The target was a transglutaminase domain-containing protein from Lachnospiraceae, or possibly one domain of it.

Target sequence: MVPGFSGDMEEVNAFARYVYQNYDYTGRLLLSYLPSNVQGQYILQVRLDNPGEIYRMQEAVESELIRFSRTLDGMAERDKVIAINGWIAANAVYDTTLEKSSCYSNIMEGTSTCNGYARAFLALCSYSGIICENVRGYTDGKLHMWNRVKLGDGWEYVDVTWNSMAGSDRWLLVLEARMRMDHVW

Starting nanobody, numbered sequentially along the chain: QVQLVESGGGLVQAGGSLRLSCAASGRSISTYKMAWFRQAPGKEREFVAAVSTKGRTGYADSVKGRFTISRDNAKNTVFLQMNSLKPEDTAVYYCAALSFRLYGGSPNVERYWGQGTQVTVSS

This is the structural model for those sequences.
């Protein structure tokens, strides 16, 4: 039996978020919460239904993320963000089947939901040394996910999904007040 | 450096079909995401459909199941097959090409638009 991470519910939730953010580029990780033999403690298990395929997919997307990020070396951070937004927006289309939500599907297959766009953007920022977060909220009453980046002492917002669909950069590095005009969180 | 020319628009009765073509010149579309947008009088331009360089397609909810985008890179042409047309589909339809490039280490998003073709759906 493969040992899992254990802790109280808050600790396992924190570890689950860490795993999703840092190790789930493929969207193929299966997470299970199991009670331990210690009351109030839980075990977080990560399972792979096809480890060989998942490892190959992870390596492939990581290689592409690294390759593009290295082309940005030497740029100012703001220019790197502009490049990351532009590259993702030019290479992917929104998945209207709502089945493709991973960084892998966005980067390697050219299609994803807003989750895949935000995850791809976060991953590229990470490889490019830019502090970035996913932001989850609502647009027109529908669940949506986008990003914010820390440039200097401030946060600026990016919605690559909407930029890609609009064919413009209307939601690139906008201040919070502007973002809240059409995004709720 | 990319010129896009739409054709195939016209007048059609509700329930009918129409096929739009977008002929590209100047560069191969193989490295471009291709899309269709439309604009009705007094309204903002809205997204209709897109196809990635890898052939993945996406559609606006209002046209899903009725419209099909496709690309023929060998002919440097993009198509929009429009079936079960409704009066609400009346608009000028624009072809667009999108690519990302670095010029001297500076990011550049190339966006090219056609002149548009009118589609009118009568009730």
């Amino acid at each position: 039996m493969v040992p899992g991470f254990s802790g109280d519910m808050e600790e396992v939730n924190a570890f689950a978020r860490y795993v999703y953010q840092n190790y789930d580029y493929t969207g193929r990780l299966l997470l299970s919460y199991l009670p331990s033999n210690v009351q109030g403690q839980y075990i977080l298990q990560v399972r792979l239904d096809n480890p060989g395929e998942i490892y190959r997919m992870q390596e492939a997307v990581e290689s592409e993320l690294i390759r593009f990020s290295r082309t940005l070396d030497g740029m100012a951070e703001r220019d790197k963000v502009i490049a990351i937004n532009g590259w993702i927006a030019a290479n992917a289309v929104y998945d209207t089947t709502l089945e493709k939500s991973s960084c892998y599907s966005n980067i390697m297959e050219g299609t994803s939901t807003c989750n895949g766009y935000a995850r791809a953007f976060l991953a590229l920022c990470s490889y490019s040394g830019i502090i970035c977060e996913n932001v989850r909220g609502y647009t027109d009453g529908k669940l949506h996910m986008w990003n914010r980046v820390k440039l200097g002492d401030g946060w600026e917002y990016v919605d690559v999904t909407w930029n890609s669909m609009a064919g413009s950069d209307r939601w690139l590095l906008v201040l919070e007040a502007r973002m809240r005009m059409d995004h709720v969180w | 450096q990319v010129q896009l020319v739409e054709s195939g628009g016209g007048l059609v009765q509700a329930g009918g079909s129409l096929r739009l073509s977008c002929a590209a010149s100047g560069r191969s579309i193989s490295t471009y995401k291709m899309a269709w947008f439309r604009q009705a009088p007094g309204k903002e331009r809205e997204f209709v459909a897109a196809v990635s360089t890898k052939g993945r397609t996406g559609y606006a909810d209002s046209v899903k199941g009725r419209f099909t985008i496709s690309r023929d890179n060998a002919k440097n042409t993009v198509f929009l097959q429009m079936n079960s047309l409704k009066p609400e589909d009346t608009a000028v339809y624009y072809c667009a090409a999108l690519s990302f490039r670095l010029y001297g280490g500076s990011p550049n998003v190339e966006r090219y638009w056609g002149q548009g073709t009118q589609v009118t759906v009568s009730s």

Every structure and effect on binding here was computed, not measured in a laboratory.

## P107F

Against the starting binder, the P107F mutant won on predicted affinity. Proline at this CDR3 position had rested on the target's I82 and A83. Phenylalanine kept both and also reached M75 and D79, so its broad ring probably buried more of this largely nonpolar patch. This mutant became the running best.

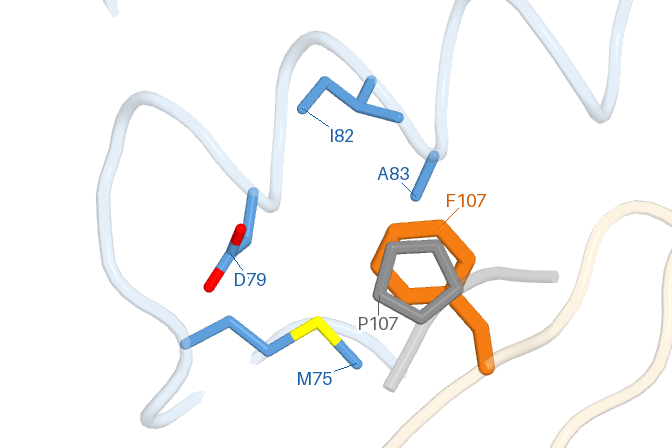
P107F beside target M75, D79, I82 and A83, with the old side chain gray, the new one orange and target residues blue. Throughout, dashed lines are the polar contacts of just the one model drawn; the text follows the consensus of the predictions, so the two can differ.

## F107A

In our calculations, F107A was predicted to weaken binding. Alanine held on to the target's A83 but lost M75, D79 and I82. A methyl group was apparently too small to span the patch, so we kept F107.

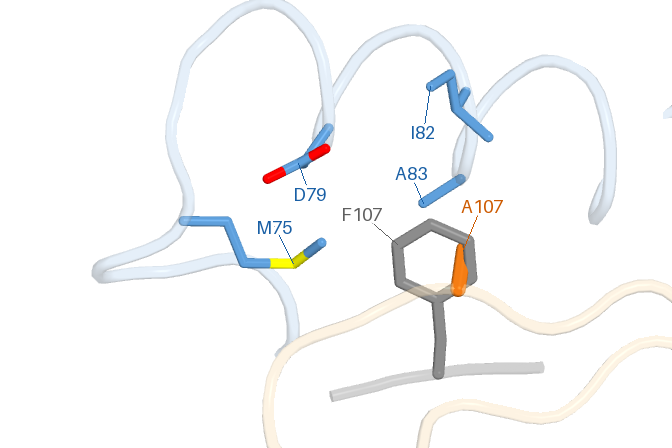
F107A with target M75, D79, I82 and A83.

## K33L

Applied to this binder, K33L was predicted to be highly detrimental. Look at what this CDR1 lysine had been doing: it hydrogen-bonded to the target's S164 and the backbone of A89 and A92, while lying against A90 and V93. Leucine's side chain cannot donate hydrogen bonds, which may explain why the mutant could not be placed reliably on the target.

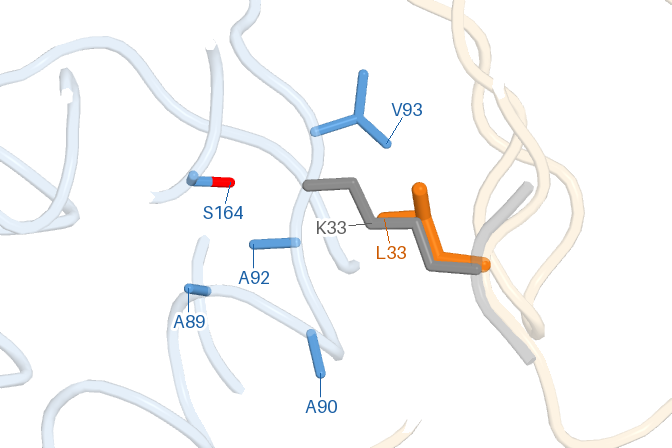
K33L with target A89, A90, A92, V93 and S164.

## L98P

L98P seemed to hurt predicted binding badly. The CDR3 leucine had covered the target's A89 and A90, and with proline no dependable binding arrangement emerged. Proline shortens the side chain's reach and constrains the backbone, and either could have been responsible.

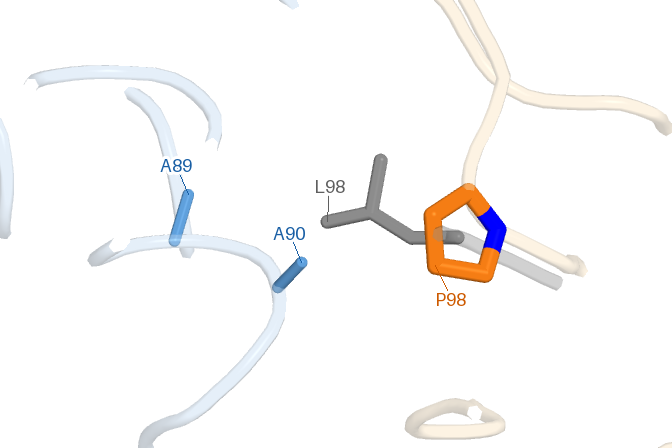
L98P overlaid on the earlier design's pose, with target A89 and A90.

## S106Y+F107P

Predicted binding after S106Y+F107P was worse than that of the running best. In CDR3, tyrosine 106 only grazed the target's M75, as serine had. Proline 107 touched M75 and A83 but gave up D79 and I82. A new salt bridge between binder D61 and target K142 did not make up the difference. Losing the ring was a plausible cause, though the tyrosine may have contributed.

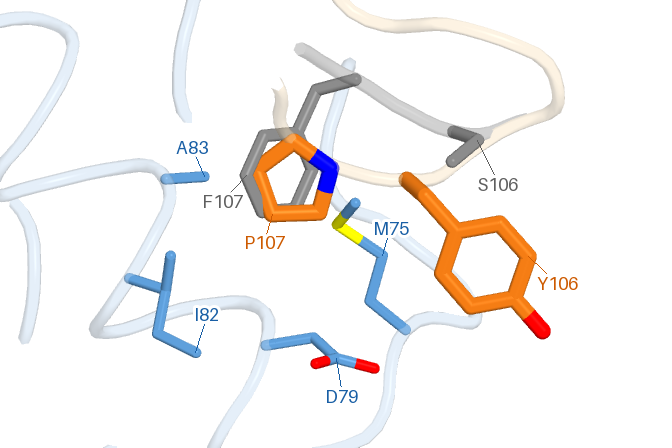
S106Y+F107P with target M75, D79, I82 and A83.

## S99A

Against the running best, the S99A mutant won on predicted affinity. Serine and alanine at this CDR3 position both just brushed the target's A90, so the contacts did not explain the gain. We carried A99 forward alongside F107.

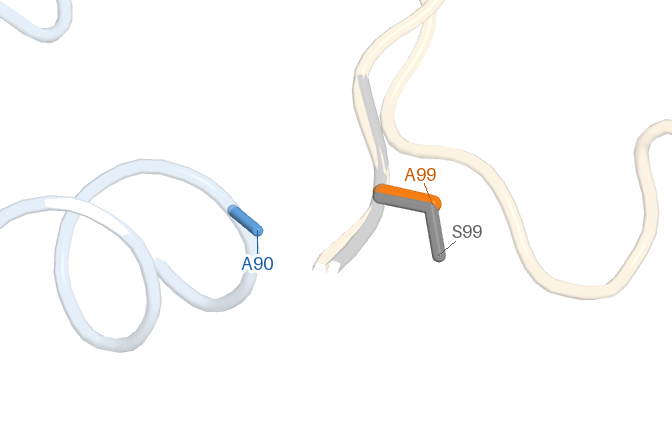
S99A with target A90.

## F100W

The calculations predicted that F100W would greatly weaken binding. This CDR3 phenylalanine had nestled among the target's F68, A83, G86 and W87. With tryptophan, the complex could no longer be modelled with confidence. I would infer that the hollow fitted a single ring closely and had little room for a larger one.

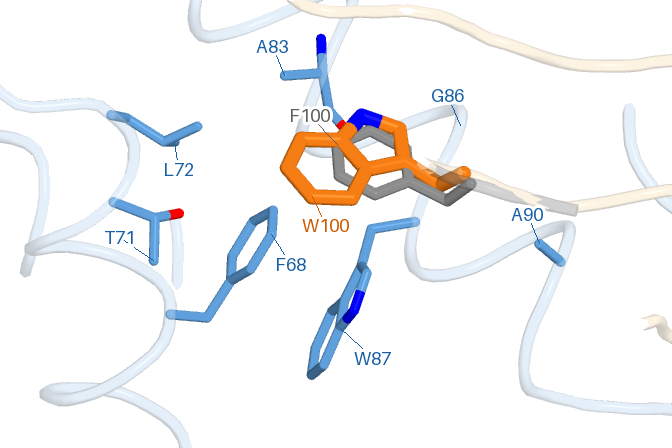
F100W with target F68, T71, L72, A83, G86, W87 and A90.

## S52Y+S106Y

For this binder, S52Y+S106Y was predicted to be very damaging. Both serines had been marginal contacts: S52, in CDR2, with the target's N91 and V93, and S106 with its M75. The mutant had no reliable placement. Since an earlier mutant with Y106 had still formed a complex, crowding at 52 was my suspicion, but neither edit was tested alone.

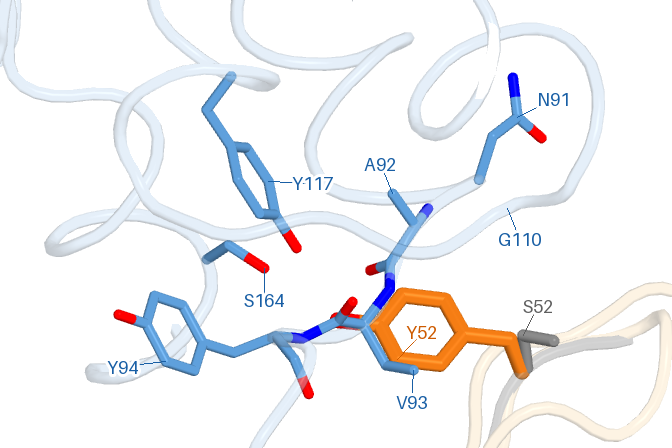
S52Y overlaid on the earlier design's pose, with target N91, A92, V93, Y94, G110, Y117 and S164.

## A50Y+Y59Q

A50Y+Y59Q appeared to do serious harm to computed binding. In CDR2, A50 had lightly touched the target's V93, and Y59 its T96. Afterward, where the binder sat became uncertain. A tyrosine may not have fitted in the alanine's space, although we could not separate that from the edit at 59.

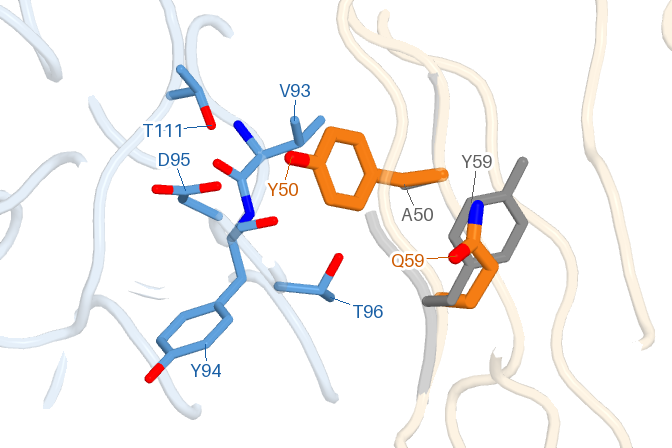
A50Y+Y59Q overlaid on the earlier design's pose, with target V93, Y94, D95, T96 and T111.

## G58S+R101S

After G58S+R101S, predicted binding was about on par with that of the running best. Glycine 58, in CDR2, had skimmed the target's V93, Y94 and T96. Serine settled against V93 and Y94 and hydrogen-bonded to the Y94 backbone. Position 101, in CDR3, made no lasting contact either way. So an added hydrogen bond did not guarantee a gain, and we did not keep this pair.

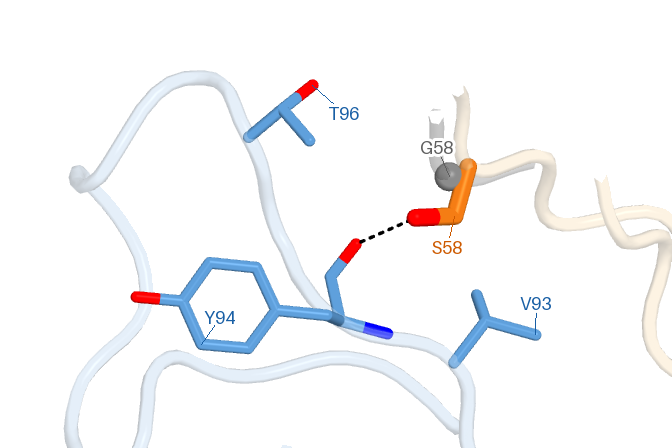
G58S with target V93, Y94 and T96.

## R56V+F107V

The R56V+F107V mutant lost to the running best on predicted affinity. At CDR2 position 56, valine still touched the target's T111 but lacked arginine's hydrogen bond to the E109 backbone. At 107, valine retained the target's M75 and A83 while losing D79 and I82. Each edit gave something up, and either could have mattered.

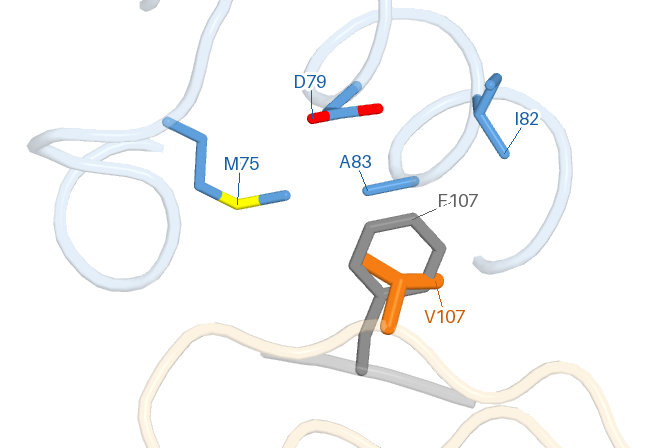
F107V with target M75, D79, I82 and A83.

## K33R

In the calculations, K33R was predicted to weaken binding sharply. Notice that the positive charge was preserved, as were the contacts with the target's A90 and V93. But arginine bonded to the backbone of S164 instead, and lost the bonds to A89 and A92. Together with the leucine result, this suggested a site that needed lysine's particular reach and compact hydrogen-bonding tip.

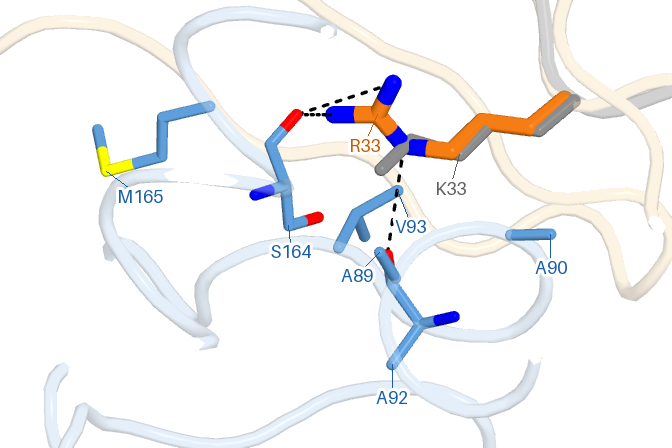
K33R with target A89, A90, A92, V93, S164 and M165.

## Y59R

Applied to this binder, Y59R was predicted to be roughly neutral. Arginine, like tyrosine, made only glancing contact with the target's T96, so this side chain probably contributed little to the interface. We stayed with Y59.

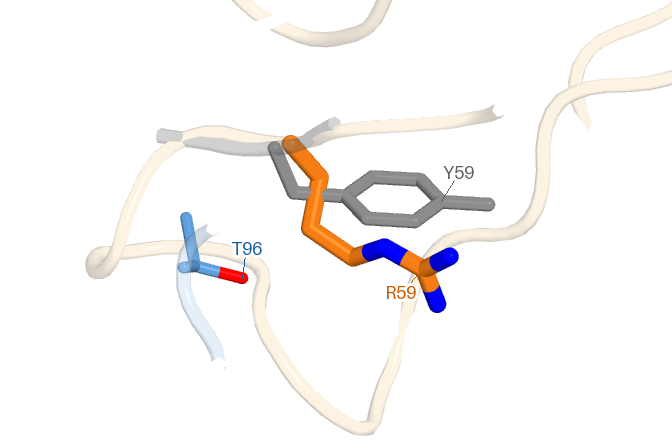
Y59R with target T96.

## K33Q+V109L

K33Q+V109L looked very harmful to predicted binding, and no trustworthy complex emerged. Glutamine can donate hydrogen bonds, but it is neutral and shorter than the lysine that had reached the target's A89, A92 and S164. In CDR3, leucine added bulk where V109 had lain against the target's G86. The outcome fitted the sensitivity of position 33, without ruling out a cost at 109.

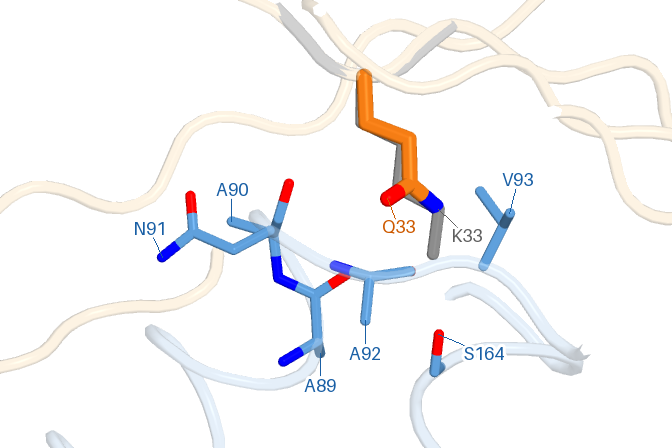
K33Q overlaid on the earlier design's pose, with target A89, A90, N91, A92, V93 and S164.

## R111S

Binding after R111S was predicted to be far worse than that of the running best. This CDR3 arginine had touched the target's S168 and formed a salt bridge with D169. Short, uncharged serine made no persistent contact, and binder L98 also came away from target A89 and A90. The salt bridge may therefore have helped to seat the wider loop.

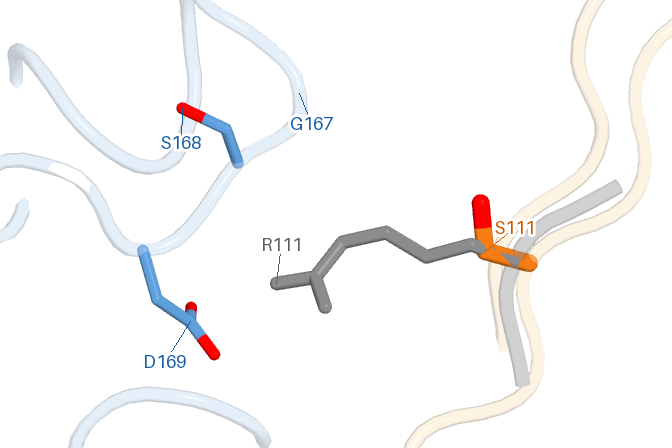
R111S with target G167, S168 and D169.

## S52N+G58S

Against the running best, the S52N+G58S mutant won on predicted affinity. Both positions had made only faint contact before. Now asparagine 52 hydrogen-bonded to the backbone of the target's N91 and G110 and leaned on V93. Serine 58 again met V93 and Y94, bonding to the Y94 backbone, and binder framework residue K64 gained a hydrogen bond to target T96.

Small polar side chains seemed well suited to this exposed backbone. The earlier tie with G58S+R101S hinted that N52 mattered, but it was never tested alone. Both edits joined the running best.

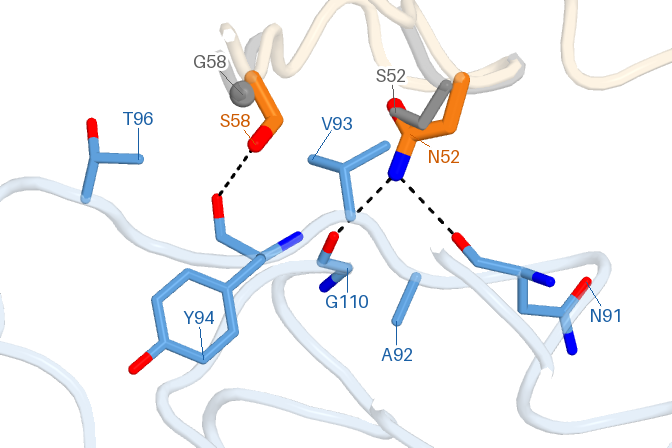
S52N+G58S with target N91, A92, V93, Y94, T96 and G110.

## F100N

Our calculations predicted much weaker binding with F100N. Asparagine still touched the target's G86 and W87 and gained a hydrogen bond to the A83 backbone, but it lost F68. Other contacts shifted too: binder F107 left target M75 for F68 and T71, and binder F37 lost target M165. A small polar group apparently could not replace the ring. Recalling tryptophan, I would say this hollow favored both phenylalanine's size and its nonpolar character.

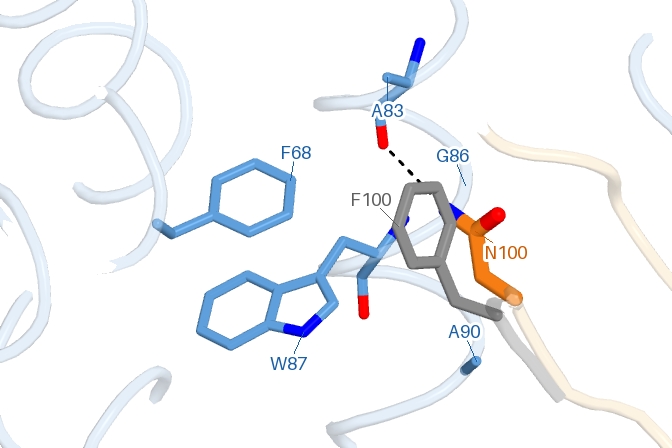
F100N with target F68, A83, G86, W87 and A90.

## S58G+F107L

For this binder, S58G+F107L was predicted to be strongly detrimental. Glycine gave up the hydrogen bond to the target's Y94 backbone, and leucine kept M75, I82 and A83 but missed D79. Binder K64, L98 and V109 also lost interactions with target T96, A89 and G86, respectively. The interface seemed to loosen in several places, and we could not assign that to either edit alone.

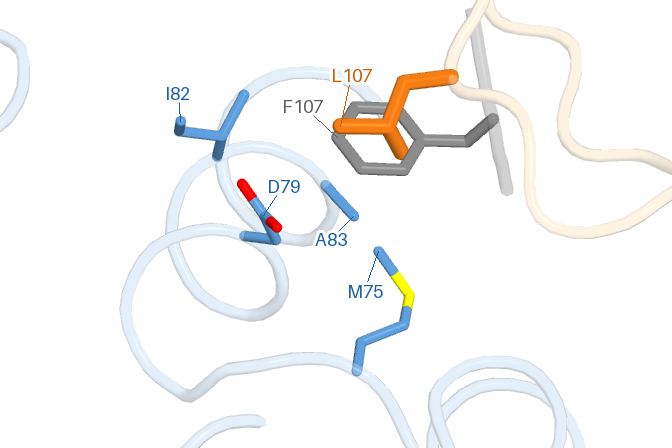
F107L with target M75, D79, I82 and A83.

## What the predictions favored

The best design overall carried S52N+G58S+S99A+P107F. It had a confidently modelled interface and was predicted to bind far better than the starting nanobody.

Final sequence: QVQLVESGGGLVQAGGSLRLSCAASGRSISTYKMAWFRQAPGKEREFVAAVNTKGRTSYADSVKGRFTISRDNAKNTVFLQMNSLKPEDTAVYYCAALAFRLYGGSFNVERYWGQGTQVTVSS

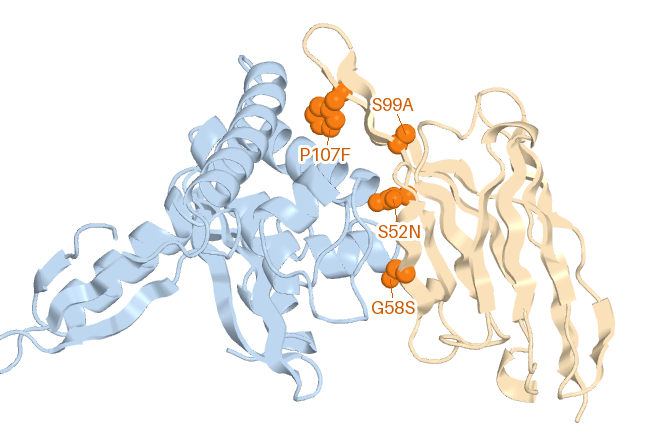
The whole final complex, with the target pale blue, the binder pale orange and side chains that differ from the start as orange spheres.

So what did this target want? On its helical face, the predictions favored nonpolar binder side chains of the right size: F100 among target F68, A83, G86 and W87, F107 across M75, D79, I82 and A83, and L98 over A89 and A90. Alanine was preferred to serine at binder position 99, for no evident reason. Framework residues F37 and F47 covered target M165, though we never varied them.

Alongside that face, the predictions favored well-placed polar groups. Binder K33 bonded to target A89, A92 and S164, and binder R111 paired with target D169. N52 and S58, favored as a pair, reached the target backbone at N91, G110 and Y94.

They argued against replacing binder K33, even with arginine, and against a larger or polar residue at 100, proline at 98, a smaller side chain at 107 or losing the arginine at 111. More tentatively, since those edits came in pairs, they also argued against bulky rings at 50 and 52.